Substitutions in a helical minibinder against a bacterial pyridoxamine 5'-phosphate oxidase N-terminal domain-containing protein

Target sequence: MTRDQVLEFVKAHPASFMATVDGGEPRVRAMHTALIEPVGLTFCTGVNKDVHRQLVANPSVELAYWDPKTGVQVRVRGEMEHLDDLDLKKRIVNDVFTFLQPVVEQFGYDVLSLFRLAKGTSIVWRAAQGAAPMEVAEF

Starting binder sequence: DDDEDDEDTEEDEESFKRLILRLFLASLDGDEEEIAELILELESDPNVINYVARRLGISFGEATEALIQALRIYFIN

Structure prediction before any mutation:
Amino acid sequence: MTRDQVLEFVKAHPASFMATVDGGEPRVRAMHTALIEPVGLTFCTGVNKDVHRQLVANPSVELAYWDPKTGVQVRVRGEMEHLDDLDLKKRIVNDVFTFLQPVVEQFGYDVLSLFRLAKGTSIVWRAAQGAAPMEVAEF
Amino acid sequence: DDDEDDEDTEEDEESFKRLILRLFLASLDGDEEEIAELILELESDPNVINYVARRLGISFGEATEALIQALRIYFIN
């Protein structure tokens, strides 16, 4: 898959499973991909969440995306960039996570934390490929 | 005149805002049981789901799936 094909796959299946590191130990949870753009994959979480603390301490990450209908899995690994961008927070709340509008109206945007995976490695597996090697490419 | 429709829409919006703020406060406290109860309340409230469907221009079924997944992922994890 090219970078553009990965972005299109993620647009169709924006719920990821995000693996992070906590003191040398693996952690994983579901994370919704807030923005899927040529610049990369942008995530929004709360500053009170463990994933925020983990990514600040160690930006190493792997994302898994899965389409159960076609049996295609796309993984993307790399390092998260921690973003300090108020306009981007506003855009995400206004256009994507609109359910957060009451939260930011009452508590401000500092309760939110943004991370972006701009570059890395994609790994693609397809159920139809059988024992064939996984596709590995630059993201 | 559709004053009843406007009142129902405003009531649905206020109910939605109240649930979201309760979810956020429960998240700050780490109250996983309250988060789960509030998500269940949201999932079972057709007025809130209808509000979301109208706001996003999607079907009731699509709003149920999209809202539930986004809220669960954001507030539980």

The site combines a largely hydrophobic patch of the target (Phe97, Phe99, Leu100, Pro102, Val103, Phe107 and Val111), strand residues including Ala30, His32 and Thr45, and a polar loop bearing Asn48 and Lys49. The starting binder covers it mainly with helices 1 and 4, which meet around target Phe99. All structures and binding effects are computed, not measured, and may be mistaken. Each variant is made from, and compared with, the best design so far, called the incumbent.

1. Phe75Asn, in binder helix 4, is strongly disfavored by the calculation. Phe75 rests against target Phe99, and its backbone hydrogen-bonds to target Lys49. The variant has no reliable docked structure. Asparagine retains the backbone groups, so the likelier cause is the loss of a large nonpolar ring beside Phe99.

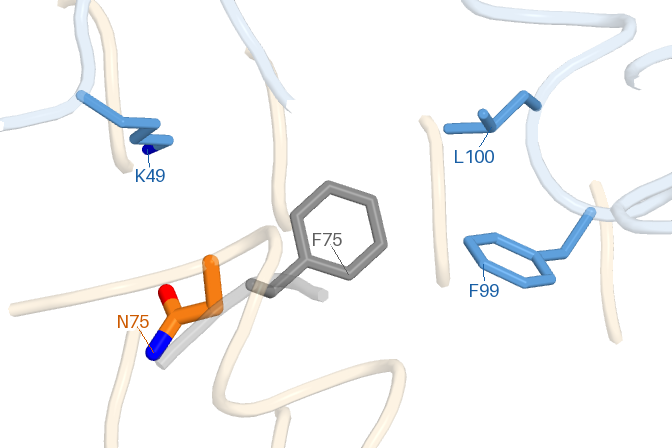
Phe75Asn near target Lys49, Phe99 and Leu100, with the old side chain gray, the new one orange and target residues blue. The close-ups each come from a single predicted structure, whose polar contacts are dashed; the discussion ignores those that don't recur across predictions.

2. Ile20Tyr, in helix 1, is strongly disfavored. Ile20 sits against target Phe99 and Pro102, whereas the tyrosine variant cannot be placed on the target with confidence. A long, rigid ring ending in a hydroxyl probably fits this nonpolar spot poorly.

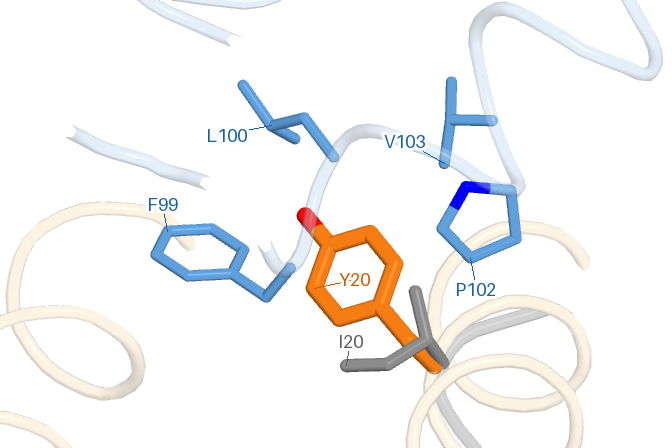
Ile20Tyr with target Phe99, Leu100, Pro102 and Val103.

3. Leu21Pro with Tyr74Trp is disfavored by a wide margin. In the incumbent, Leu21 of helix 1 touches target Pro102 and Gln106, and Tyr74 of helix 4 lies against target Thr45, Phe97, Phe99 and Leu100. No dependable binding arrangement emerges. Proline lacks the amide hydrogen needed within a helix and is a plausible cause, but this pair does not separate the two effects.

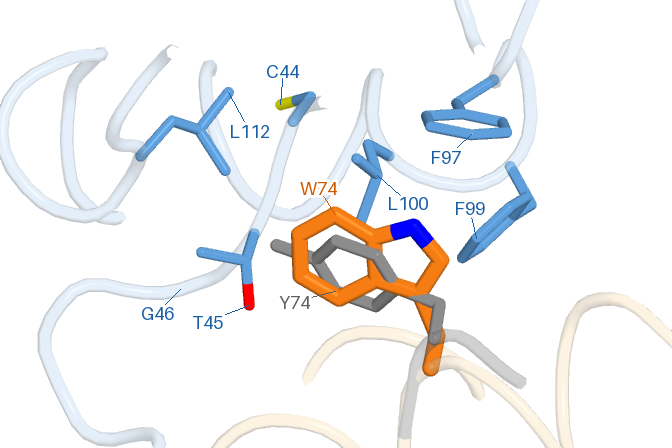
Tyr74Trp with target Cys44, Thr45, Phe97, Phe99 and Leu100 among the surrounding residues.

4. Leu71Ile, in helix 4, is favored and gives the new incumbent. Both side chains contact target Phe99, and binder Leu21 now also reaches target Val103. Moving the branch closer to the backbone preserves size and hydrophobicity and may subtly adjust how the helices sit, although the contacts at position 71 do not explain the gain.

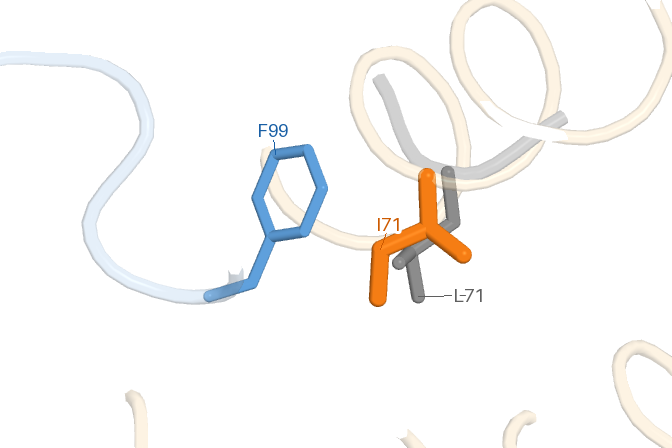
Leu71Ile beside target Phe99.

5. For Leu28Phe, in helix 1, the calculation is strongly unfavorable. Either residue touches target Asn48. The binder's tail, Ile76 and Asn77, gains hydrogen bonds to target Lys49 and Asp50, but binder Leu21, Ile71 and Ile73 lose target Val103, Phe99 and Met31, respectively. In this background the ring may shift the binder, trading nonpolar packing for less valuable polar contacts.

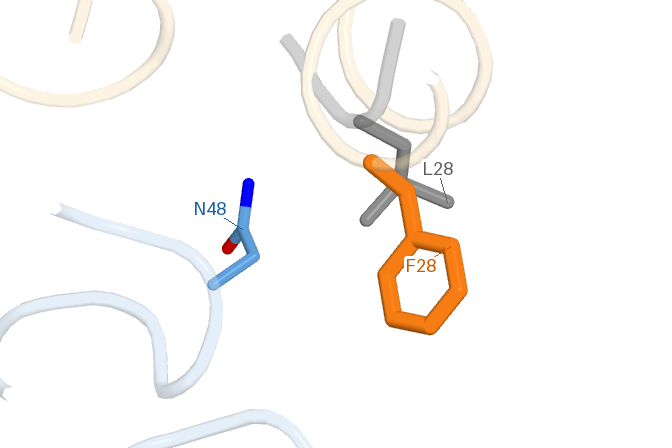
Leu28Phe beside target Asn48.

6. Ile39Leu with Asn77Ser is neither favored nor disfavored, and the incumbent stays. Position 39, in helix 2, has no persistent target contact with either residue. The terminal Asn77 touches target Arg29 and hydrogen-bonds to the backbone of target Ala30, while Ser77 bonds through its own backbone to target Lys49. The terminus appears able to exchange polar partners at little cost.

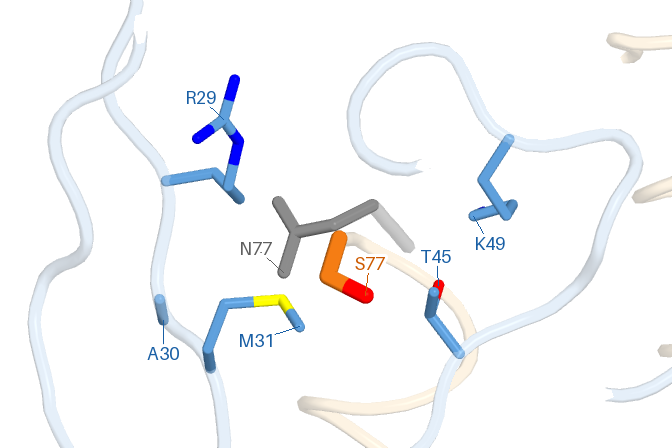
Asn77Ser with target Arg29, Ala30, Met31, Thr45 and Lys49.

7. Ala70Leu, in helix 4, makes essentially no difference and is not retained. Alanine only grazes target Phe99, whereas leucine packs against it. Binder Leu25 also reaches target Phe107, and the tail gains hydrogen bonds. However, binder Ile71 loses target Phe99, Ile73 loses target Ala30, and Ser27 loses its bond to target Lys49, so gains and losses may cancel.

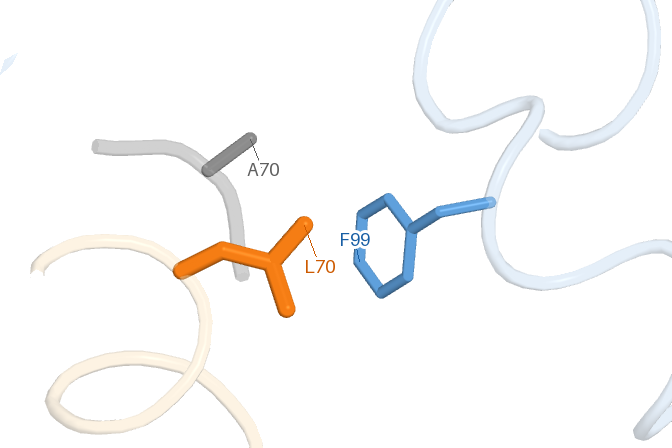
Ala70Leu beside target Phe99.

8. Phe24Met, in helix 1, is heavily disfavored. Methionine touches the same target residues as the ring: Val103, Phe107 and Val111. Binder Leu25 and Leu28 gain contact with target Phe107, but Leu21 and Ile71 lose target Val103 and Phe99. A flexible, slimmer chain probably fills this hydrophobic patch less well than a broad aromatic face, even with identical neighbors.

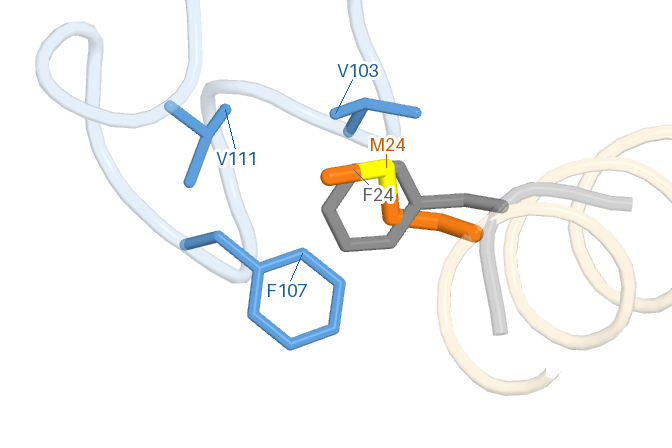
Phe24Met with target Val103, Phe107 and Val111.

9. Leu28Phe combined with Ile68Val is strongly disfavored. Phe28 again touches target Asn48, and position 68, in helix 4, makes no steady target contact before or after. As in variant 5, the tail gains hydrogen bonds while binder Ile71 and Ile73 lose target Phe99 and Met31. Since Leu28Phe alone fares similarly on this incumbent, Val68 is not needed to explain the result.

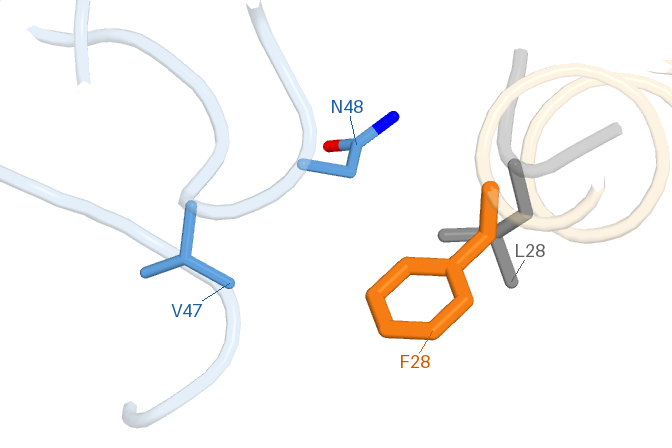
Leu28Phe with target Val47 and Asn48.

10. With Leu21Phe and Ile71Ser, the design is sharply disfavored. Leu21 contacts target Pro102, Val103 and Gln106, and Ile71 contacts target Phe99, but the variant has no trustworthy modelled complex. The ring could crowd helix 1, or the small polar serine could weaken packing around helix 4. Neither is tested alone.

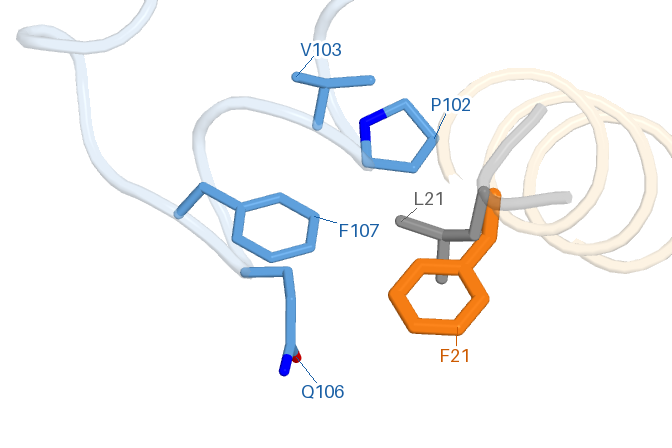
Leu21Phe with target Pro102, Val103, Gln106 and Phe107.

11. Ala70Leu together with Tyr74Trp is favored by the calculation, and both pass into the new incumbent. Leu70 packs against target Phe99. Trp74 keeps the tyrosine's target partners, Thr45, Phe97, Phe99 and Leu100, and adds Cys44. Elsewhere, binder Leu25 gains target Phe107 and the C-terminal end gains hydrogen bonds to target Lys49 and Asp50, while the binder's Ser27, Ile71 and Ile73 lose target Lys49, Phe99 and Met31.

Because Ala70Leu alone is neutral, the gain probably involves the larger indole filling this pocket more completely, perhaps with help from Leu70. This result also points toward proline as the main problem in variant 3.

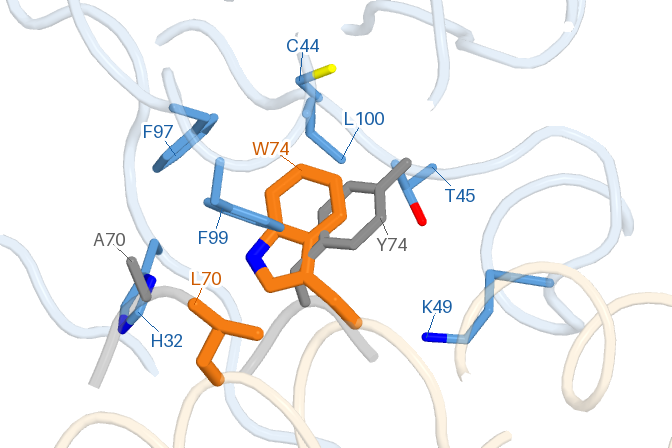
Tyr74Trp and Ala70Leu with target His32, Cys44, Thr45, Lys49, Phe97, Phe99 and Leu100.

12. Leu19Ile, in helix 1, is disfavored. Neither side chain contacts the target consistently. Binder Leu70 and Ile71 gain packing, but Leu25 loses target Phe107, and Ile73 and Asn77 lose hydrogen bonds to target Lys49 and Asp50. The effect is presumably indirect, perhaps because the β-branched isoleucine suits the helix or its internal packing less well.

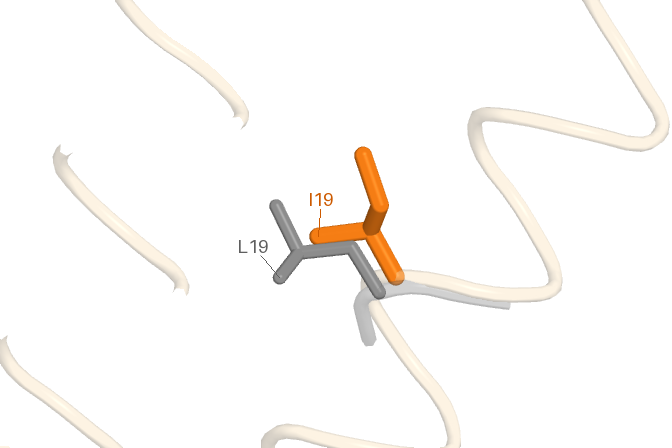
Leu19Ile, with no target residue near enough to be drawn.

13. The pair Ile20Val and Leu21Met is disfavored by the calculation. The shorter Val20 keeps target Phe99 but loses Pro102. Met21 retains target Pro102, Val103 and Gln106 and extends to Phe107. The lost contact or methionine's flexibility may outweigh that extra reach, but the two contributions cannot be separated.

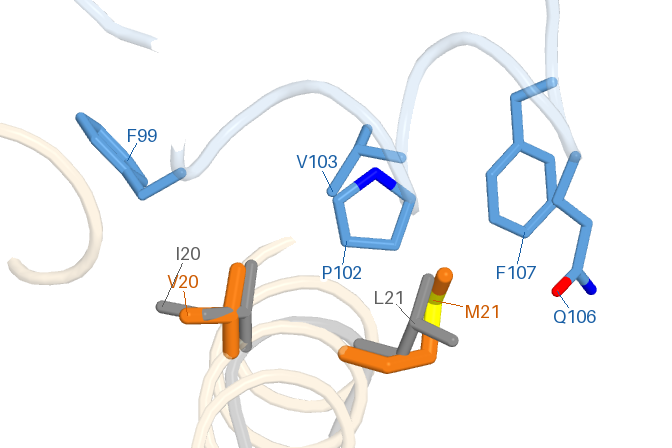
Leu21Met and Ile20Val with target Phe99, Pro102, Val103, Gln106 and Phe107.

14. Ile73Phe, in helix 4, is strongly disfavored. Both residues lie against target Ala30 and His32, but the backbone hydrogen bond from this position to target Lys49 disappears. The ring may be too bulky for the strand surface, displacing the end of the helix.

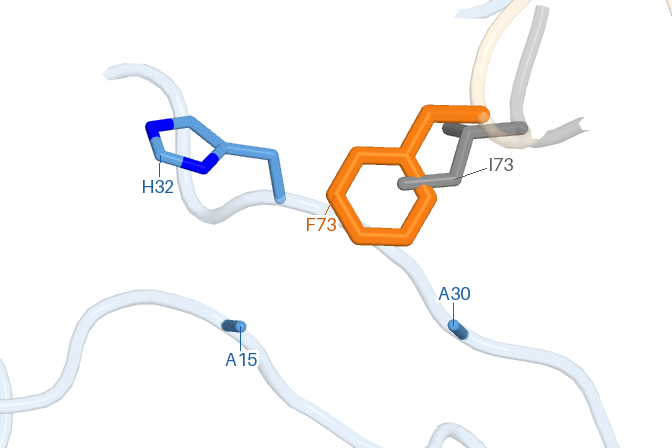
Ile73Phe with target Ala15, Ala30 and His32.

15. Ile20Leu is disfavored by a large margin. Like valine, leucine keeps target Phe99 and loses Pro102. In addition, binder Leu21 loses target Pro102 and Ile73 loses target His32. As the two isomers are equal in size, position 20 appears to depend on the particular shape of isoleucine, which is consistent with the tyrosine and valine variants.

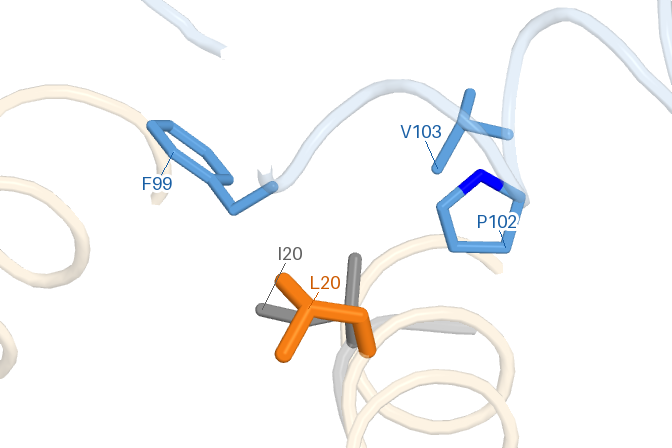
Ile20Leu with target Phe99, Pro102 and Val103.

16. Leu28Phe with Arg55Lys comes out about level with the incumbent, which is kept. Phe28 touches target Asn48, as leucine does. Arg55, in helix 3, hydrogen-bonds to target Gln101 in the starting design, but here neither it nor lysine holds a steady contact. The penalty of variants 5 and 9 is absent, possibly because Leu70 and Trp74 change how the ring is accommodated, although a role for Lys55 is not excluded.

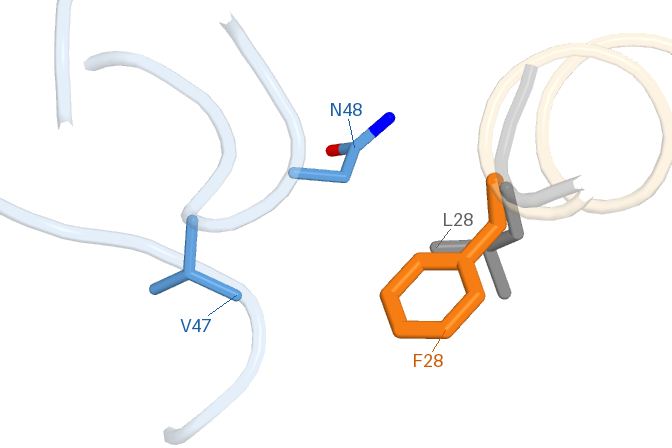
Leu28Phe near target Val47 and Asn48.

17. Leu25Arg with Leu28Phe is likewise neutral in the calculation and is not adopted. Arg25, in helix 1, preserves the contact with target Phe107, plausibly through its aliphatic stem, and Phe28 remains against target Asn48. A second neutral result with a different partner suggests that this background tolerates Phe28 without benefiting from it.

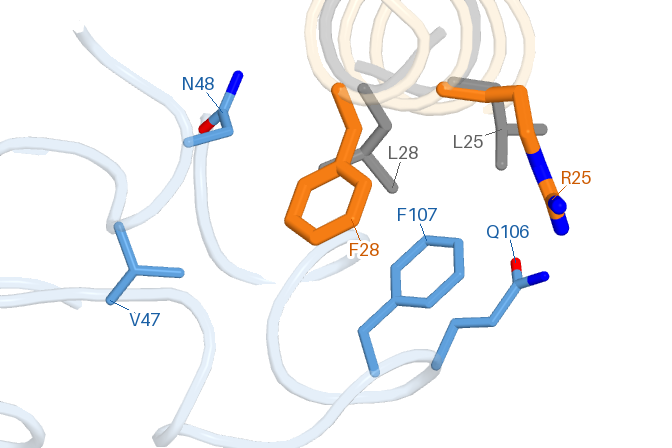
Leu25Arg and Leu28Phe with target Val47, Asn48, Gln106 and Phe107.

The best design overall is variant 11, which carries Ala70Leu, Leu71Ile and Tyr74Trp. The calculation strongly favors it over the starting binder and models its interface with confidence.

Final binder sequence: DDDEDDEDTEEDEESFKRLILRLFLASLDGDEEEIAELILELESDPNVINYVARRLGISFGEATEALIQLIRIWFIN

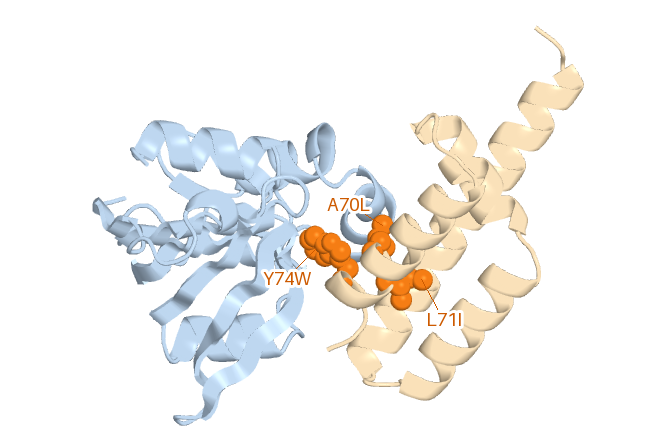
The final complex, with the target pale blue, the binder pale orange and side chains that differ from the start as orange spheres.

The predictions favor a closely fitted hydrophobic surface around target Phe99, supplied by binder Phe16, Ile20, Leu70, Trp74 and Phe75. On helix 1, they favor isoleucine at 20 to span target Phe99 and Pro102, leucine at 21 against target Pro102, Val103 and Gln106, and an aromatic ring at 24 over target Val103, Phe107 and Val111. On helix 4, they favor isoleucine at 73 against the target's strand, tryptophan at 74 (tested successfully only with Leu70) reaching toward target Cys44, and phenylalanine at 75. Isoleucine is preferred to leucine at 71, although it has no steady target contact in the final model.

At the edge, binder Ser27 and the C-terminal residues hydrogen-bond to target Asn48, Lys49 and Asp50, and positions 25 and 77 appear more permissive. Extra hydrogen bonds there do not by themselves improve predicted binding. The calculation argues against larger rings at 20 and 73, methionine at 24, asparagine at 75 and, by inference, proline within helix 1. Phenylalanine at 28 is neutral at best. Even exchanges between leucine and isoleucine matter at 19, 20 and 71, so shape appears to count as much as hydrophobicity.